User: The target is an IS200/IS605 family transposase: MPHTYSNLLTHIVFSTKERRHLLTKEINSELYAYLGGLVKELNGKPVSINGVSDHVHMLIILPPTVNISDAMRFVKTNSSKWVSKRFGVPFAWQTGYGAFSVSRSQADTVAVYIERQEQQHQRFDFRNEFLLLLRKYEVEFDERFLWT

The starting antibody Fv is: VH: QVQLVQSGAEVKKPGSSVKVSCKASGGTISNAFVSWVRQAPGQGLEWMGWIIPKYRVENYAQKFQGRVIITADESSNTAYMELNSLKSEDTAVYYCAKSKDFDPDDPFSIGDRYGLIWGQGTMVTVSS VL: DIVLTQTPLSLPVSLGDQASISCRSSQSLLDSDGDNLLHWYLQKPGQSPKLLIYKASNRDSGVPDRFSGSGSGTDFTLKISRVEAEDLGVYFCSQDYGPQPITFGAGTKLELK

Structure prediction before any mutation:
């Protein structure tokens, strides 16, 4: 497929195990750059990465040869090992993630939203944010299993 | 001007359920938070929960979790609050209250807060 | 939960008096955008609450300019420069800061001496 042309911009959201507030400002000051490096290792492009103490948002472009599930397994596995080793703490991500397509016309708006995560979570908790995203993008889910 | 009109007063027995409606006119409920707040006789105001009708996202006060169900029907422009397993302590006026509209194309507008516009209230009396 | 403490609980006045009502929050209501997420309502007898002031200091549409709000962080004040008969009733402060439950002050009854 030498002539595949794509820009698959994806907003990805994933949380710490049980939404525990494990991501200190010290950890986060290094984590986002590390996550960006992992995306680049997959031949992807990190556009914006930010978060707060219990979850991370990424706006990324993946090549069409890398599916989201493999990318997220790679990103979560390697970043959890790195956090544990680099900071000497037990650390785990929650199983699962949200992935939502983003149009080019919305890219800047979503990037600003990602950059303002501290402000956002002074007004709106992560659980309700994630449910809102699932509903806005019409993703079917069973609320009983969302956080298990 | 958006106006909220609630269903009429109800008298209920302990252990039963009540469902109060809140219909908007002069605007939509879809792109807003719709809260339910109650006021027991001679008491203050107590928030029960909210819904964002467009996205069907709900949030409930811990005190009411498991007993209250807040829903909305966008086609009739009406929000509902159902309170189950009624007790005498649930005797109160129940208000719906609506936020200003957010812009569904701007995710930052969802977080904006400007206070609430209230319905006229619905008296629910729980007695044997 | 964020506790809002209103003082006084009862405020007897004569018409034309200046009135001042305090609301104190158990934690700061100032968000990172510089907004104070505190609102004031008036509930007249037999009526639902009506919004007067939003975000500490902004009058809602149609609210007379004799009403003013001030304060930031944890301490907020509602002032009425010249009380009129239509201003009598119970005043509530309310906060909708963060993911925590919305809470209300206990109310201040503005009543004639």
């Amino acid at each position: 497929m030498p002539h595949t042309y794509s820009n698959l911009l994806t907003h990805i959201v994933f949380s710490t195990k049980e939404r525990r507030h494990l991501l200190t400002k010290e950890i986060n000051s290094e984590l986002y750059a590390y996550l960006g490096g992992l995306v680049k290792e997959l031949n992807g492009k990190p556009v914006s990465i930010n978060g707060v103490s219990d979850h991370v948002h990424m706006l990324i472009i993946l090549p069409p040869t890398v599916n989201i599930s493999d990318a997220m397994r790679f990103v979560k596995t390697n970043s959890s090992k790195w956090v544990s080793k680099r900071f000497g703490v037990p650390f785990a991500w929650q199983t699962g993630y949200g992935a939502f397509s983003v149009s080019r016309s919305q890219a800047d708006t979503v990037a600003v939203y990602i950059e303002r995560q501290e402000q956002q979570h002074q007004r709106f908790d992560f659980r309700n944010e994630f449910l809102l995203l699932l509903r806005k993008y019409e993703v079917e889910f069973d609320e009983r299993f969302l956080w298990t | 001007q958006v106006q909220l009109v609630q269903s009429g007063a109800e008298v209920k027995k302990p252990g039963s359920s009540v469902k109060v409606s809140c219909k908007a006119s002069g605007g939509t409920i879809s792109n807003a938070f719709v809260s339910w707040v109650r006021q027991a006789p001679g008491q203050g105001l107590e928030w029960m929960g909210w819904i964002i009708p467009k996205y069907r996202v709900e949030n409930y006060a811990q005190k009411f979790q498991g007993r209250v169900i807040i829903t909305a029907d966008e086609s009739s422009n009406t929000a509902y609050m159902e309170l189950n397993s009624l007790k005498s302590e649930d005797t109160a006026v129940y208000y719906c209250a609506k936020s200003k509209d957010f812009d569904p194309d701007d995710p930052f507008s969802i977080g904006d807060r400007y206070g609430l516009i209230w319905g006229q209230g619905t008296m629910v009396t729980v007695s044997s | 939960d964020i506790v809002l403490t209103q003082t006084p609980l009862s405020l007897p006045v004569s018409l034309g008096d200046q009135a001042s009502i305090s609301c104190r929050s158990s934690q700061s209501l100032l968000d990172s955008d510089g907004d104070n997420l505190l609102h004031w309502y008036l509930q007249k007898p037999g009526q639902s609450p009506k919004l007067l002031i939003y975000k500490a200091s902004n009058r809602d549409s149609g609210v007379p300019d004799r009403f003013s709000g001030s304060g930031s962080g944890t301490d907020f004040t509602l002032k009425i420069s010249r009380v009129e008969a239509e201003d009598l009733g119970v005043y509530f402060c309310s906060q909708d800061y963060g993911p925590q439950p919305i809470t209300f002050g206990a109310g201040t009854k503005l009543e004639l001496k």

Advisor: All structures and binding effects discussed here are computed predictions rather than laboratory measurements.

User: Numbering each chain sequentially, what does VH P107→F in CDR-H3 do?

Advisor: It is predicted to strengthen binding, and this design becomes the template. Proline rests on the target's T109 and Y113, while phenylalanine keeps Y113 and reaches L132, L133 and K136. The larger ring probably covers this mostly hydrophobic helical surface better, outweighing lost contacts from VH I110 to target L132 and VL S32 to target Q119.

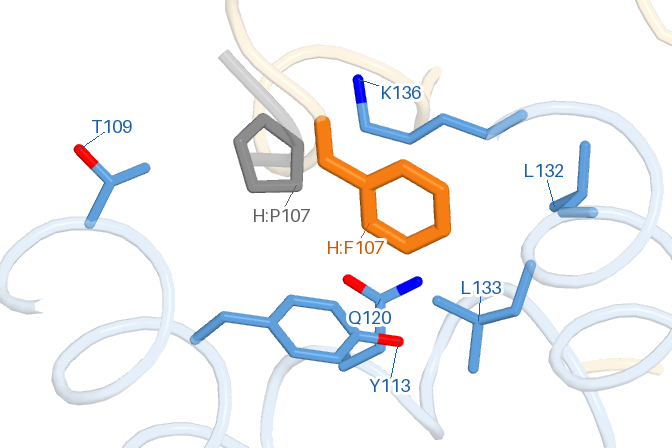
VH P107→F near target Y113, L132, L133 and K136, with the old side chain gray, the new one orange and target residues blue. Dashes in these pictures mark polar contacts in a single prediction; some don't hold up in repeat predictions, and the text doesn't count them.

User: What about VL P99→Y in CDR-L3?

Advisor: The design ranks lower, so proline stays. It lies against the target's F124 and D125. The tyrosine version cannot be placed reliably, leaving the cause unclear.

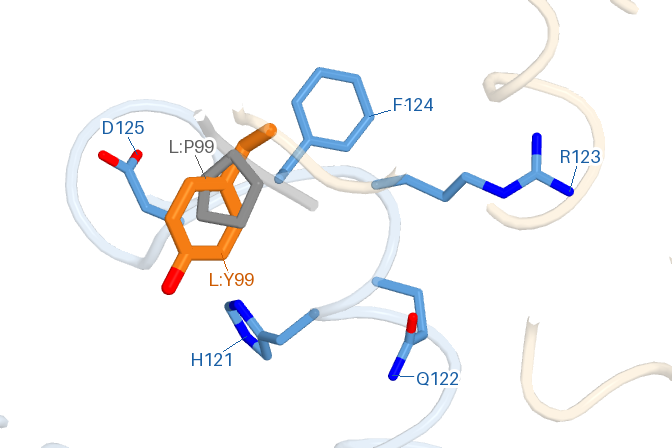
VL P99→Y beside target R123, F124 and D125.

User: And VH I110→T with VH G111→D, both in CDR-H3?

Advisor: The pair is predicted to weaken binding greatly and is dropped. Isoleucine contacts target F124, and glycine grazes target R123. Polar side chains may suit the aromatic F124 poorly, but the new binding geometry is uncertain and neither mutation is tested alone.

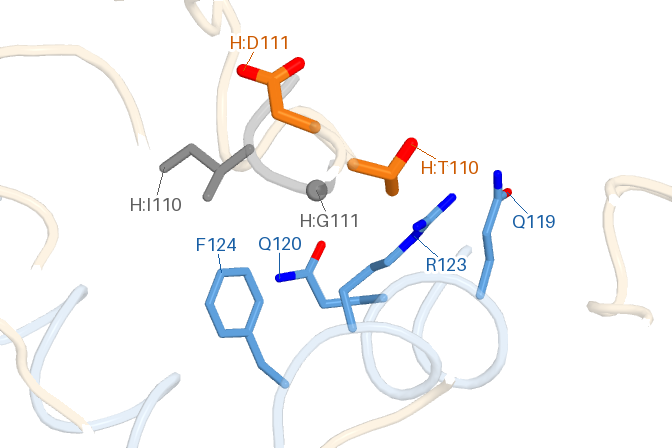
VH I110→T and G111→D laid onto the template's pose, near target R123 and F124.

User: How do VH G115→L in CDR-H3 and VL Y97→M in CDR-L3 fare?

Advisor: They rank higher and both enter the template. Neither residue at VH 115 consistently touches the target, and both residues at VL 97 only brush target Q122. VH F107 even loses target L132, so the contacts don't explain the gain.

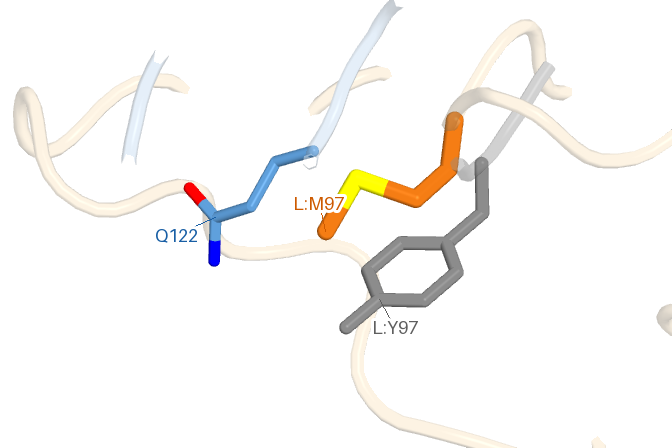
VL Y97→M next to target Q122.

User: What happens with VH R113→L in CDR-H3, plus VL M97→F and VL P99→Y?

Advisor: This design ranks far lower, and the template stands. VH R113 and VL M97 only skim the target's R123 and Q122, respectively, while VL P99 sits on F124 and D125. No dependable pose emerges to show which replacement matters.

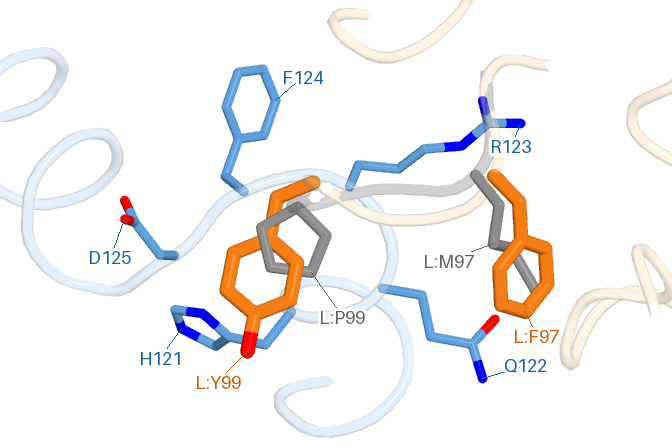
VL M97→F and P99→Y near target Q122, F124 and D125.

User: What if VH F107→P and VL M97→Y restore those starting residues?

Advisor: Predicted binding weakens, so neither is kept. In the current template, VH F107 touches target K136 and Y137 and makes a backbone hydrogen bond to K136. Proline retains only the K136 packing, while VL 97 still just brushes Q122. Losing the ring is the likelier cause, given its earlier benefit alone.

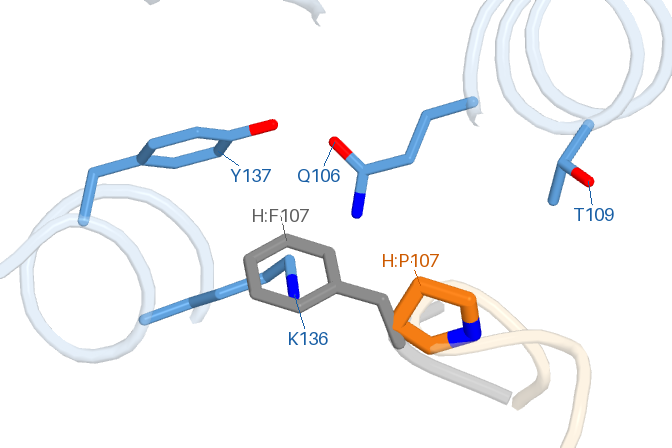
VH F107→P beside target K136 and Y137.

User: What does VL D33→Q in CDR-L1 do?

Advisor: It ranks lower, and aspartate remains. A salt bridge with target R116 gives way to a hydrogen bond with target Q119. The neutral amide apparently cannot make up for the lost charge pairing.

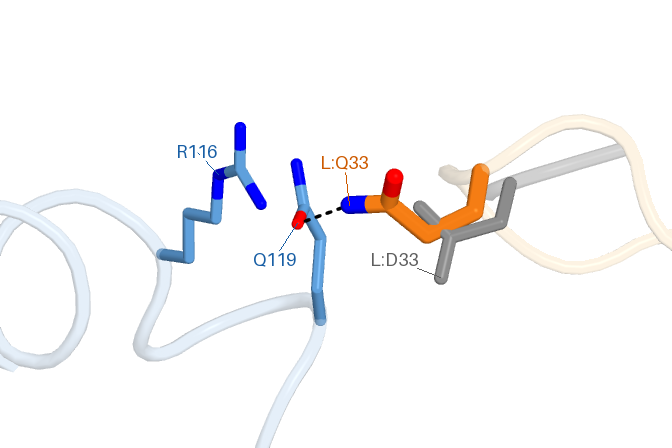
VL D33→Q near target R116 and Q119.

User: And VH Y55→E in CDR-H2 with VL D33→W?

Advisor: Together they are predicted to weaken binding sharply and are set aside. VH Y55 lies across the target's L132, R135 and K136, with a backbone hydrogen bond to R135, and VL D33 pairs with R116. The new pose is unreliable, but losing both an aromatic surface and a salt bridge is a plausible cause.

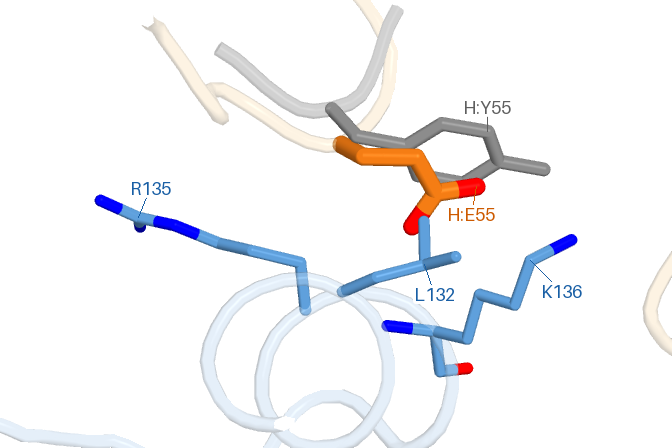
VH Y55→E beside target L132, R135 and K136.

User: How about VH R113→Q with VL G98→K in CDR-L3?

Advisor: The design ranks much lower and is not adopted. VH 113 grazes target R123 either way. Lysine keeps glycine's backbone hydrogen bond to target Q122 and adds packing on Q122 and R123, while VL D33 gains a salt bridge to R123. A positive charge beside that arginine may cancel these gains, though the mutations aren't separated.

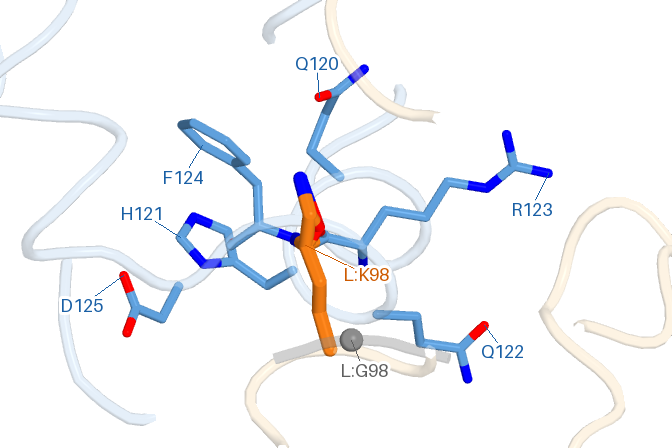
VL G98→K near target Q122 and R123.

User: What comes of VH E58→M in CDR-H2, VH P104→E and I110→V in CDR-H3, and VL M97→F?

Advisor: They are predicted to strengthen binding, and all four join the template. VH 58 goes from skimming target N128 to skimming R127 as well, and VH 104 has no lasting contact either way. Valine keeps target F124 but gives up L132, which isoleucine touches in the preceding template. VL 97 still brushes Q122. None of this clearly accounts for the improvement.

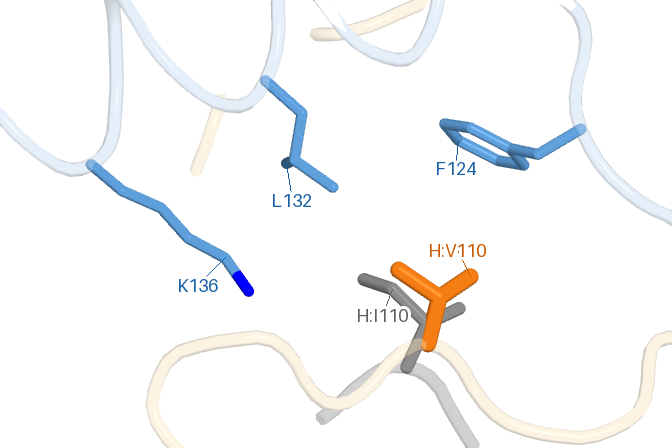
VH I110→V near target F124 and L132.

User: What does VL P99→Y do on this template?

Advisor: It ranks lower, so proline is retained. Both side chains rest on target F124 and D125, and the contacts offer no reason for the drop.

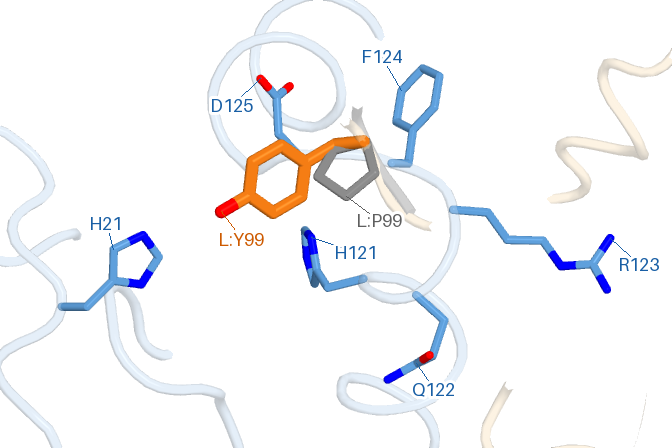
VL P99→Y beside target F124 and D125.

User: And VH D105→N in CDR-H3 with VH R113→L and VL P99→Y?

Advisor: This combination ranks higher and becomes the template. VH 105 has no steady contact before or after, and VH 113 loses its faint touch on target R123. The tyrosine contacts target R123 and F124, where proline meets F124 and D125.

Elsewhere, VL D96 gains a backbone hydrogen bond to R123, VH N59 hydrogen-bonds to N128, and VH R56 meets R135. VH F33 and W50 leave F124, and VH V57 leaves N128. Removing a positive charge near R123 may help, but VH R113→L and VL P99→Y both appear in lower-ranked designs too, so their value seems to depend on the surrounding residues.

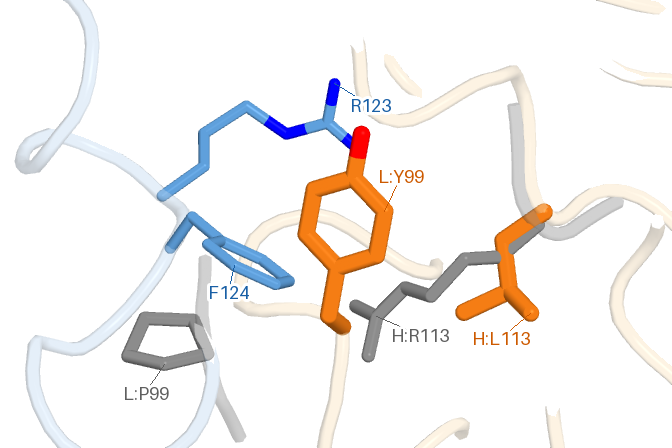
VL P99→Y and VH R113→L near target R123 and F124, with the old binder laid onto the new pose.

User: What about VH W50→R in CDR-H2, VH F108→L in CDR-H3, VL L37→I in CDR-L1 and VL D96→E in CDR-L3?

Advisor: Predicted binding weakens greatly, and the template is unchanged. VH 50 loses its slight contact with target N128. VH F108 covers the target's T109, V110, Y113 and L133, whereas leucine meets Y113, L132 and L133. VL 37 loosens against R123, and glutamate at VL 96 keeps the R123 salt bridge but not the backbone hydrogen bond.

The pose also shifts. VH F107 reaches target H11 and V110, but backbone hydrogen bonds from VH Y55 to R135 and from VH F107 and S109 to K136 disappear. The cost is probably spread across the interface.

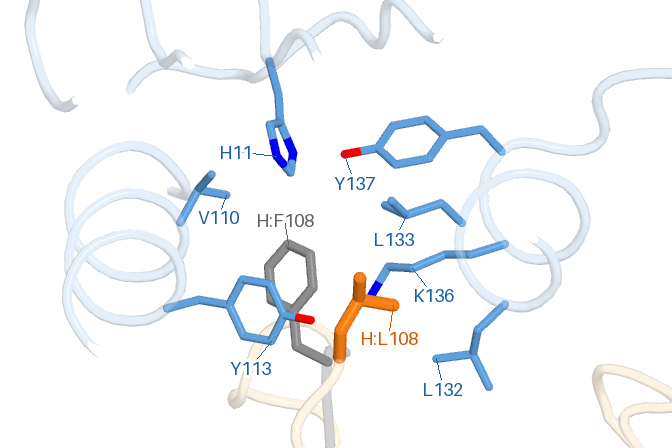
VH F108→L among target V110, Y113, L132 and L133.

User: How do VH F108→Y, VL G98→S and VL Y99→I fare?

Advisor: They rank lower and are not carried forward. Tyrosine at VH 108 trades target T109 for packing and a hydrogen bond with Y137. Serine brushes Q122 as well as the R123 that glycine grazes, and isoleucine keeps R123 and F124. Three other links vanish: VH N59 to N128, the VL D31 salt bridge to R123, and the VL S32 backbone bond to Q122. These losses may outweigh the gains, though no single mutation can be blamed.

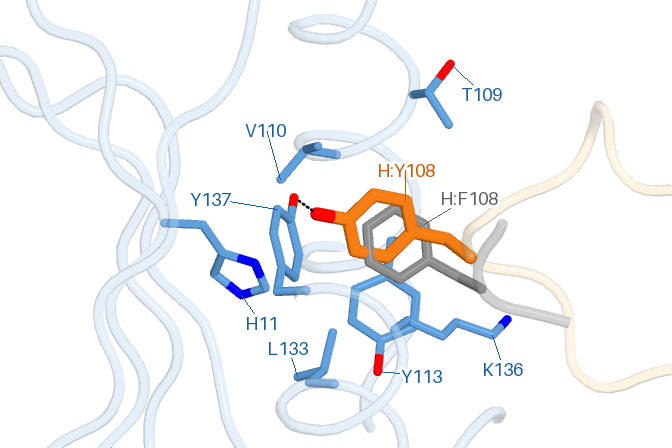
VH F108→Y near target V110, Y113, L133 and Y137.

User: Which design is best overall?

Advisor: It is the one carrying VH E58→M, P104→E, D105→N, P107→F, I110→V, R113→L and G115→L, with VL Y97→F and P99→Y. It ranks far higher than the start, and its modelled interface is confident.

Its sequence is: VH: QVQLVQSGAEVKKPGSSVKVSCKASGGTISNAFVSWVRQAPGQGLEWMGWIIPKYRVMNYAQKFQGRVIITADESSNTAYMELNSLKSEDTAVYYCAKSKDFDENDFFSVGDLYLLIWGQGTMVTVSS VL: DIVLTQTPLSLPVSLGDQASISCRSSQSLLDSDGDNLLHWYLQKPGQSPKLLIYKASNRDSGVPDRFSGSGSGTDFTLKISRVEAEDLGVYFCSQDFGYQPITFGAGTKLELK

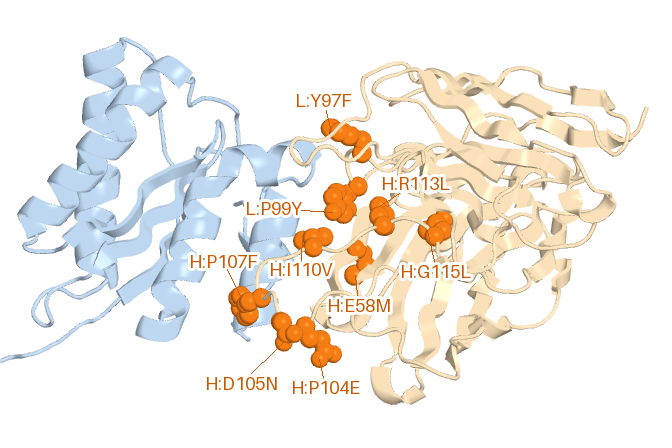
The final complex, with the target pale blue, the binder pale orange and side chains that differ from the start as orange spheres.

User: What does this target want from a binder?

Advisor: The predictions favor aromatic rings on its helical surface: VH F107 against K136 and Y137, VH F108 against T109, V110, Y113 and L133, and VH Y55 against L132, R135 and K136. Target F124 is met by hydrophobic VH V110 and VL Y99, although that tyrosine is favored only in combination. The target's arginines suit acidic partners, with VL D33 at R116 and VL D31 and D96 at R123. Hydrogen bonds to Q122, R123, N128, R135 and K136, many involving backbone, complete the interface.

Single mutations give the firmest guidance: prefer phenylalanine to proline at VH 107, and keep the negative charge at VL 33. More tentatively, the predictions argue against polar replacements at VH 110 and 111, a positive charge at VL 98, and removing the rings at VH 55 or 108.